# Minibinder substitutions against a Paracoccus CcdB family protein

The target, a CcdB family protein from Paracoccus: MAQFDVYRLPDGRHLVDLQTDLVTVEASRITAPMVRPTSPLALTRLTPPVRLNDQDWVVIVPQLAAIPARNLRQRVGSLSDHADEIFRAIDILTHGF

The starting design, a 63-residue minibinder: SKEIKEAEEMYELMIAAAKAKDEKELLELLKIFEKKFPDISPQYLGLAVMIVQNGIRKIREAS

In silico complex, binder last:
């Protein structure tokens, strides 16, 4: 598993792995959910639009959570092509403290 | 309360991470934080990890 890998959970949710390979000492991965662009959650600079498998999604960066790595089983793609947009949202989130 | 203590330690982590001089120091800060709060919520743990790994990324970009 690598940073920017996308997983589909059994309940249908999509999560993108945002954990850097430089920090892999835990049995968990930090993730953010992805939602369709029509979601009311897709409203800010903290929610970058992305494409995955010819579909439009939005990454909800503020909803970071550590998820047990064992729960990330069905890899459905990667958002590595969108790393800059996602890092920009992360920079905004972390500089507001 | 436990939630207030976790929030205070998250703020201290953010301050310490901003002062950290190298990646080794950042990784140690995360290790200490995880040990202090083994029952921390997934959301707080995710934020703590993101603070540290973003700090590492910034150090690497500056070198």
């Amino acid at each position: 598993m690598a940073q920017f890998d996308v997983y589909r959970l059994p309940d249908g949710r999509h999560l993108v792995d945002l954990q850097t390979d430089l920090v892999t000492v835990e049995a968990s991965r930090i993730t953010a959910p992805m939602v369709r662009p029509t979601s009311p959650l897709a409203l800010t600079r903290l929610t970058p639009p992305v494409r995955l498998n010819d579909q439009d999604w939005v990454v909800i960066v503020p909803q970071l959570a550590a998820i047990p790595a064992r729960n990330l089983r069905q890899r459905v793609g990667s958002l590595s092509d969108h790393a800059d947009e996602i890092f920009r949202a992360i920079d905004i989130l972390t500089h507001g403290f | 309360s436990k939630e207030i203590k976790e929030a205070e330690e998250m703020y201290e982590l953010m301050i310490a991470a901003a002062k950290a001089k190298d990646e080794k120091e950042l990784l140690e800060l995360l290790k200490i934080f995880e040990k202090k709060f083994p029952d921390i919520s997934p959301q707080y743990l995710g934020l703590a990890v993101m603070i540290v790994q973003n700090g590492i990324r910034k150090i690497r970009e500056a070198s």

The site centres on a hydrophobic patch formed by target L18, I30, L64 and I90. Around it lie the target loop running through Q19, T20, L22, V23 and V25, a strand carrying A66, a helix presenting F87, D91 and T94, and the terminal F97.

The starting binder meets this surface mainly with its third helix. Binder M50 sits in the patch, and binder P42 makes a backbone hydrogen bond with target A66. Further along, binder Q53 hydrogen-bonds to the target loop, while binder N54, R57 and K58 converge on target D91. All structures and binding effects described here are inferred by computation, not observed in experiments. Each mutant is made from and compared with the template, the best design up to that point.

1. P42L, R57A and R60M together are predicted to weaken binding greatly. The mutant has no reliable placement on the target, so any explanation rests on the template's contacts. There, binder R57 lies against target F87 and forms a salt bridge with D91, while binder R60 rests on target L22. Alanine has neither the reach nor the charge to replace R57, although any of these helix 3 substitutions could contribute.

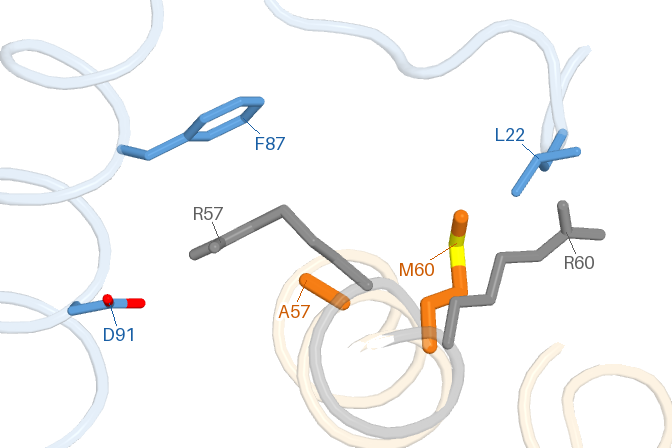
R57A and R60M laid onto the template's pose near target L22, F87 and D91, with old side chains gray, new ones orange and target residues blue. In every panel, a dashed line is a polar contact in that particular model; some don't hold up in repeat predictions, and the text doesn't count them.

2. Y44A with L47M is predicted to strengthen binding, and this mutant becomes the template. Both positions are in helix 3, but 44 makes no lasting target contact as either residue. Binder L47 leans on target F97, whereas M47 reaches target L93. The flexible methionine may fit this nonpolar edge better, though an indirect benefit from Y44A is also possible.

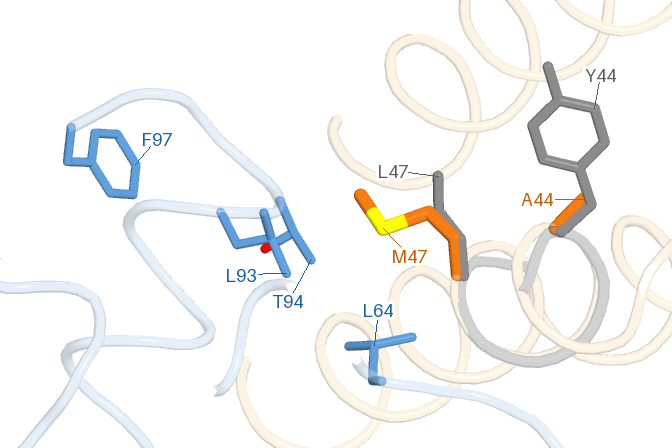
L47M and Y44A, with target L64, L93, T94 and F97.

3. Combining L27Y, Q43F and R57V sharply weakens predicted binding. In the template, L27 of helix 2 meets target V23, and Q43 of helix 3 grazes target L64 and A65. The new aromatic rings may crowd these places, and valine cannot keep the salt bridge from binder R57 to target D91. No dependable complex emerges to distinguish these causes.

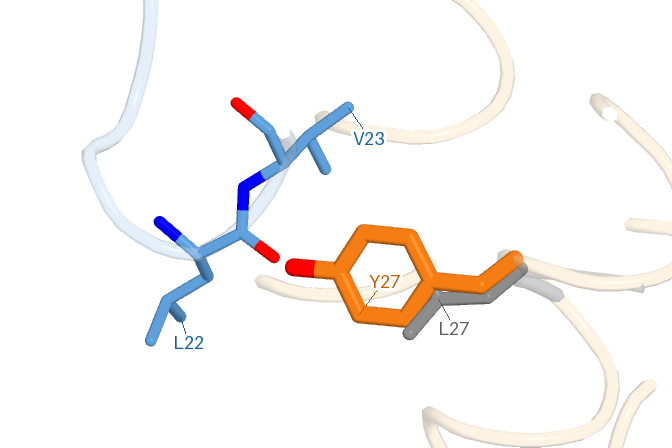
L27Y superimposed on the template's pose, beside target L22 and V23.

4. For M14S, G46D and M47T, the prediction is much weaker binding, with the binder's position unresolved. Template G46 lies on the face of helix 3 that skims target I30, L64, A65 and A66, so aspartate probably forces a charge into a tight, nonpolar space. Threonine may also fall short of target L93, which binder M47 reaches. Binder M14, in helix 1, has only a marginal contact with target T94 to lose.

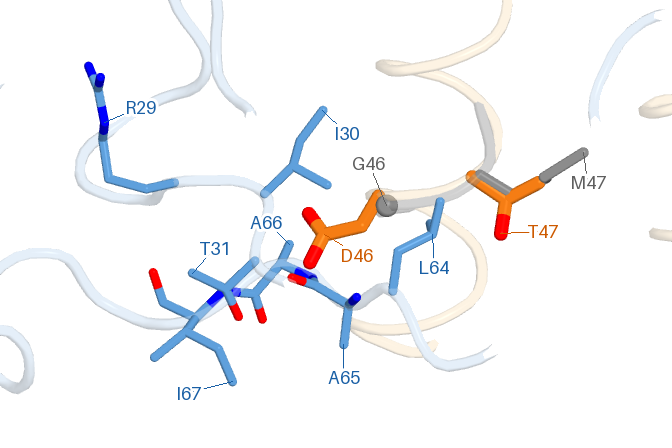
M47T and G46D on the template's pose, with target I30, L64, A65 and A66 among the residues drawn.

5. The L30W, P42D and R57Y mutant is predicted to bind far more weakly, and its geometry is uncertain. Binder L30 in helix 2 only brushes target V23 and V25, and tryptophan adds considerable bulk there. Tyrosine at 57 could in principle still lie against target F87, but it offers target D91 no positive charge. Losing the rigid proline beside target A66 may add to the cost.

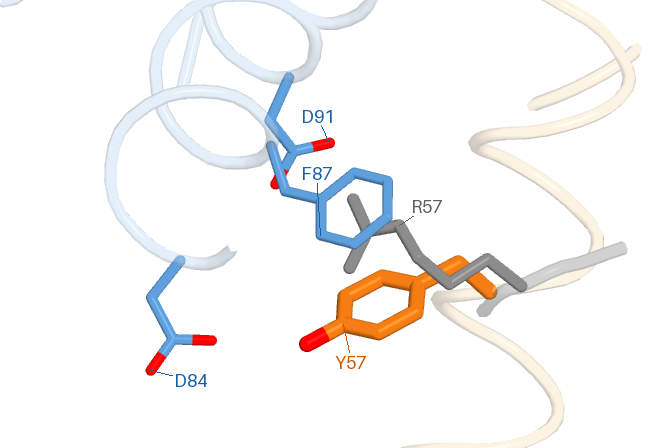
R57Y, with target D84, F87 and D91.

6. P42W, Q53S and N54K are expected to weaken binding severely. In the template, Q53 hydrogen-bonds to the backbone of target L18 and T20, while N54 bonds to target D91 and T94 and touches I90. Serine is probably too short for the first role, and lysine too long for the second despite a charge that complements D91. The mutant yields no trustworthy structure, and the share due to P42W is unknown.

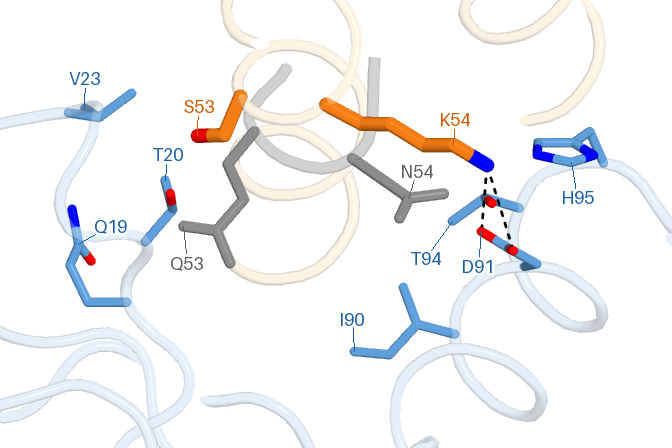
N54K and Q53S among target Q19, T20, I90, D91 and T94.

7. With I4E, I40P and M50L, predicted binding strengthens, and all three pass into the template. Binder positions 4, in helix 1, and 40, in the loop before helix 3, make no persistent target contact before or after. Binder L50 keeps methionine's contacts with target I30, L64 and I90 and exchanges L18 for T94. Elsewhere, binder L45 gains target V25 and binder I56 loses target L22. Leucine may fill the patch with less loss of flexibility, and proline may stiffen the loop, but neither effect is isolated.

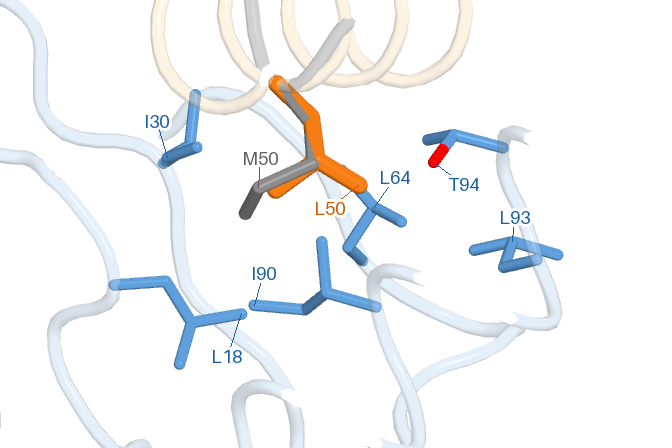
M50L, surrounded by target L18, I30, L64, I90, L93 and T94.

8. Introducing P42E and V49E is predicted to weaken binding by a wide margin. The contacts alone explain little: binder E42 retains the backbone hydrogen bond with target A66, and binder E49 still meets target I30. Binder M47 gains target L64, while binder L45 loses target V25. A likely cost is chemical, since a carboxylate pressed against isoleucine sheds water without gaining a polar partner. Proline may also matter for the shape of the start of helix 3.

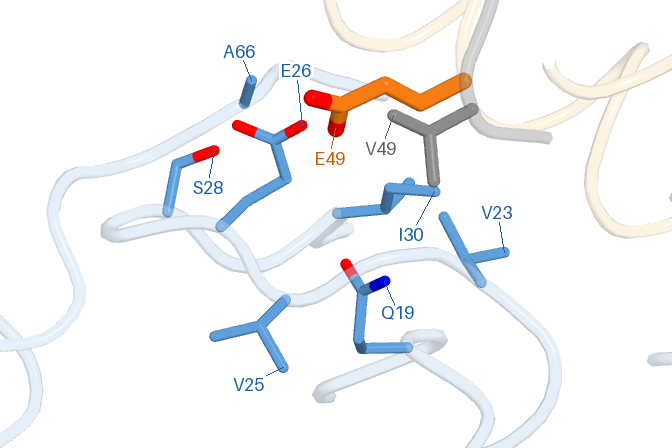
V49E, with nearby target residues including V23, V25, E26 and I30.

9. M14P, Q43L and N54Y give much weaker computed binding and no credible bound arrangement. Binder M14 now rests against target T94, and proline would remove that side chain and probably disturb helix 1. Tyrosine is unlikely to fit where binder N54 hydrogen-bonds to target D91 and T94. Binder Q43 has only glancing contact with target L64 and A65, so its part is harder to judge.

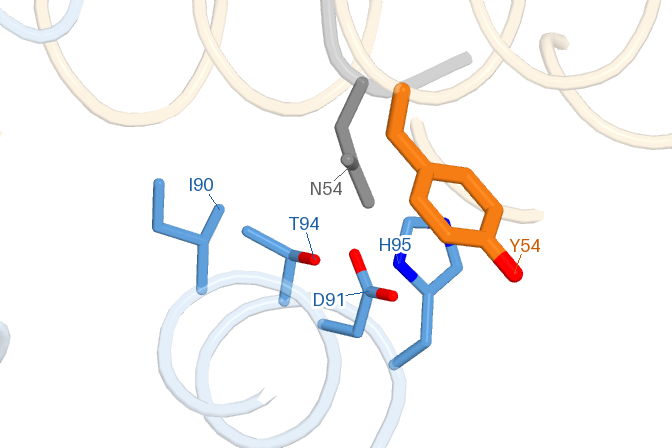
N54Y beside target I90, D91, T94 and H95.

10. E34S and I51F leave predicted binding essentially unchanged, and neither is kept. In helix 2, serine gives up the faint contact of binder E34 with target V25. In helix 3, F51 meets target T94 more fully than isoleucine does. Binder M47 and I56 gain target L64 and L22 respectively, while binder M14 and L45 lose target T94 and V25, so the gains and losses may cancel.

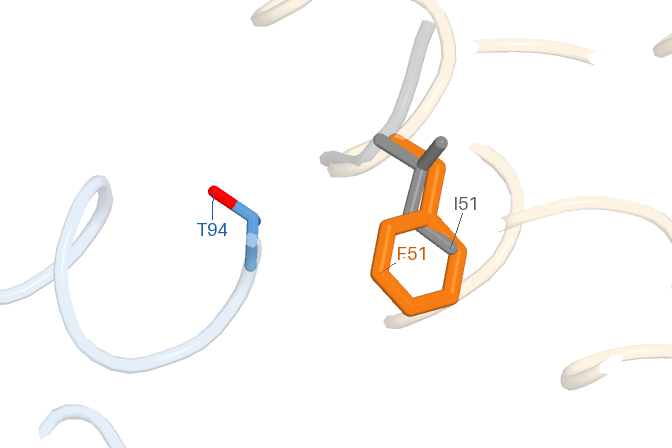
I51F next to target T94.

11. E4I, M10L, L45H and V49G are predicted to strengthen binding and are carried forward, returning position 4 to its starting residue. The two helix 1 positions have no stable target contact before or after. Binder H45 touches target V23 and V25, where leucine touches V25 and A66. Binder G49 gives up valine's contact with target I30 and lightly approaches target T20, L22 and V23. The whole binder shifts: its L30 gains target L22 and V23, its P42 trades the hydrogen bond to target A66 for contact with S28, and its M14 and M47 leave target T94 and L93. Removing the side chain at 49 plausibly lets helix 3 settle toward the target loop, though no one substitution can be credited.

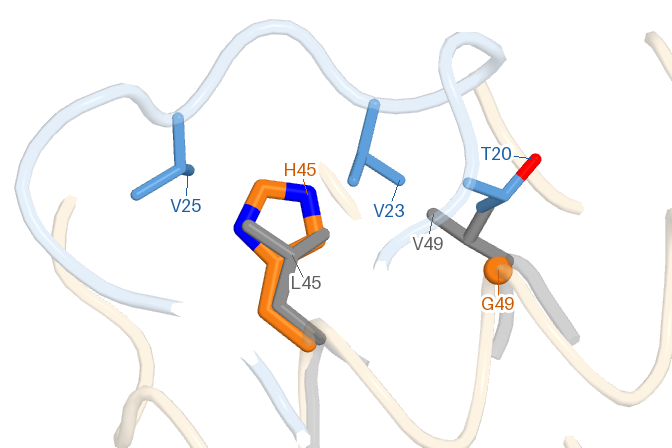
L45H and V49G near target T20, V23 and V25, with the previous binder laid onto the new pose.

12. The set I15R, G46A, G49V and L50M is predicted to weaken binding drastically, leaving no well-defined complex. In the shifted template, I15 of helix 1 lies against target T94 and F97, a setting that probably suits arginine poorly. Binder L50 nestles among target L18, I30, F87 and I90, with binder G46 close to target Q19 and I30. Enlarging both glycines may prop the helix away. Earlier templates accommodate V49 and M50, so I15R and G46A are the more obvious suspects.

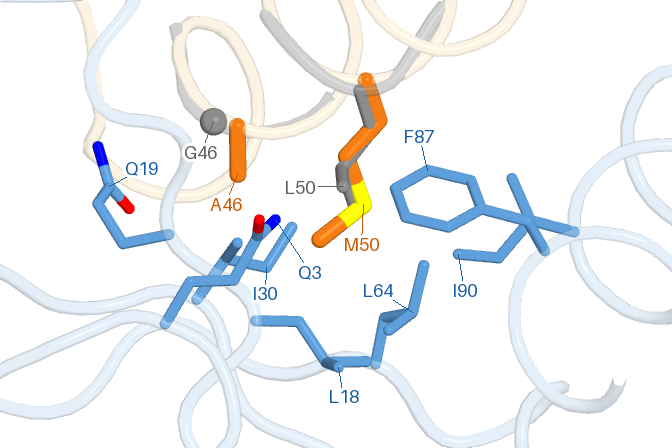
L50M and G46A on the template's pose, with target L18, Q19, I30, L64, F87 and I90.

13. After L27F, P42V and Q53H, modelled binding is far weaker and the docking is unreliable. Template Q53 now hydrogen-bonds to target Q3 and T20 while lying against L22 and F87, a network that the shorter, stiffer histidine may fail to reproduce. Binder P42 contacts target S28 and binder L27 just reaches target L22, so changes there could also count.

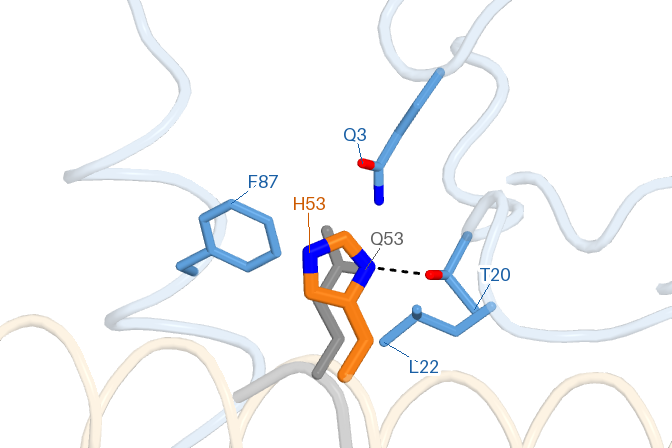
Q53H, with target Q3, T20, L22 and F87.

14. I15M, P42I, N54H and R57F bring a large predicted weakening of binding. In the template, N54 hydrogen-bonds to target D91, R57 now pairs with target D84, and both touch target F87. Phenylalanine cannot form that salt bridge, and histidine may misalign the hydrogen bond. Without a convincing placement, the effects of binder M15 near target F97 and binder I42 near target S28 remain open.

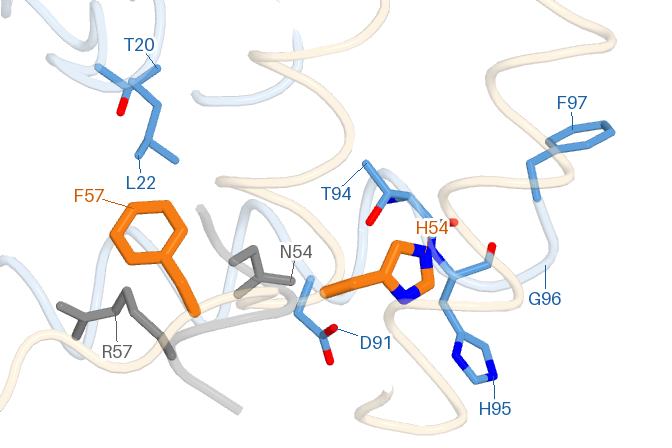
R57F and N54H overlaid on the template's pose, with target residues including T20, L22, D91 and T94.

15. Substituting E12M, P42Y and L50S is predicted to weaken binding heavily, and no clear binding mode remains. Binder E12 in helix 1 scarcely reaches target F97, whereas binder L50 occupies the central patch. A small, polar serine would probably leave target L18, I30, F87 and I90 poorly covered. Tyrosine may also be too bulky where binder P42 meets target S28.

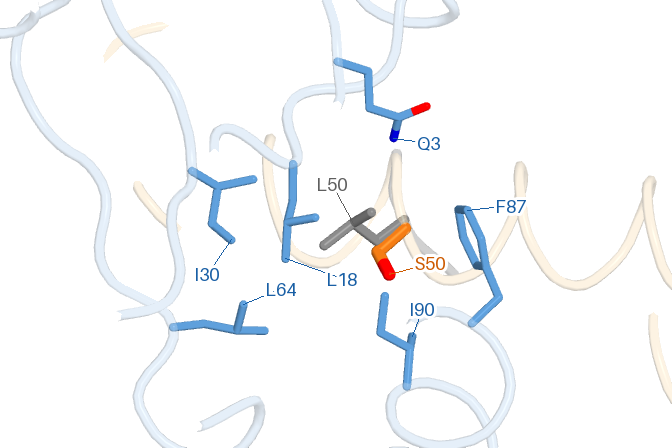
L50S placed on the template's pose, amid target Q3, L18, I30, L64, F87 and I90.

16. Q43Y, G49L and R57V make predicted binding much weaker. Binder Y43 touches target L64 but lacks glutamine's hydrogen bond to its backbone. Binder V57 meets target T20 and L22, giving up F87 and the salt bridge to D84. Binder L49 contacts target I30, and the binder moves toward its earlier seating: its P42 and H45 engage target A66 and its M47 regains target L93, while its L30 leaves target L22 and V23 and its P42 leaves target S28. This fits the idea that size at 49 selects the pose, although the lost polar bonds may account for much of the penalty.

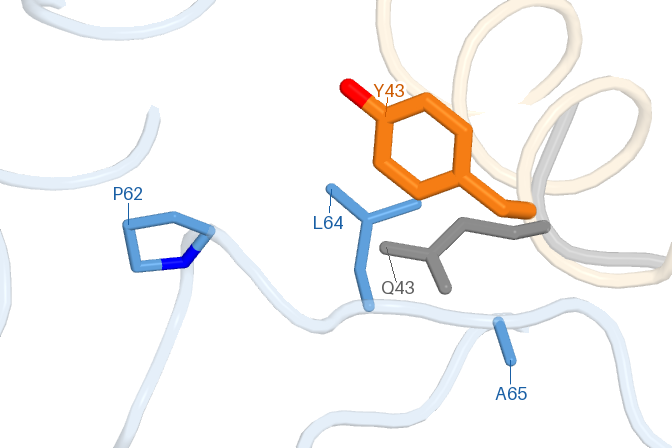
Q43Y near target P62, L64 and A65, with the template laid onto the mutant's pose.

The best design overall is mutant 11, which is predicted to bind far more strongly than the start. It differs from the start by M10L, I40P, Y44A, L45H, L47M, V49G and M50L.

Its sequence: SKEIKEAEELYELMIAAAKAKDEKELLELLKIFEKKFPDPSPQAHGMAGLIVQNGIRKIREAS

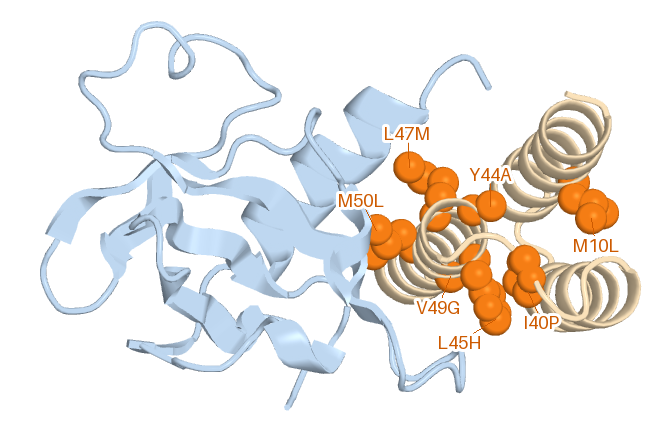
The whole final complex, with the target pale blue, the binder pale orange and side chains that differ from the start as orange spheres.

The predictions favor a binder whose third helix lies close against the target, with a hydrophobic centre and polar groups on either side. At the centre, binder L50 covers target L18, I30, F87 and I90, while glycines at 46 and 49 appear to allow a close approach. Nonpolar side chains line the rim: binder I15 on target T94 and F97, binder L30 on target L22 and V23, binder M47 on target L64, and binder I51 on target T94. Binder P42 meets target S28, and binder H45 lies against target V23 and V25.

For the polar contacts, the favored design keeps amides and positive charges. Binder Q43 bonds to the backbone of target L64, binder Q53 to target Q3 and T20, and binder N54 to target D91. Binder R57 and K58 pair with target D84 and D91 respectively. Binder E61 sits near the like charge of target D84, a possible liability that remains untested.

The predictions argue against acidic residues at binder 46 or 49, a small polar residue at 50, and added bulk at the two glycines. Every mutant that replaces binder P42, Q43, Q53, N54 or R57 is also predicted to bind far more weakly. These substitutions always come with others, so their individual costs are unknown, but the evidence favors keeping the proline, the three amides and the arginine.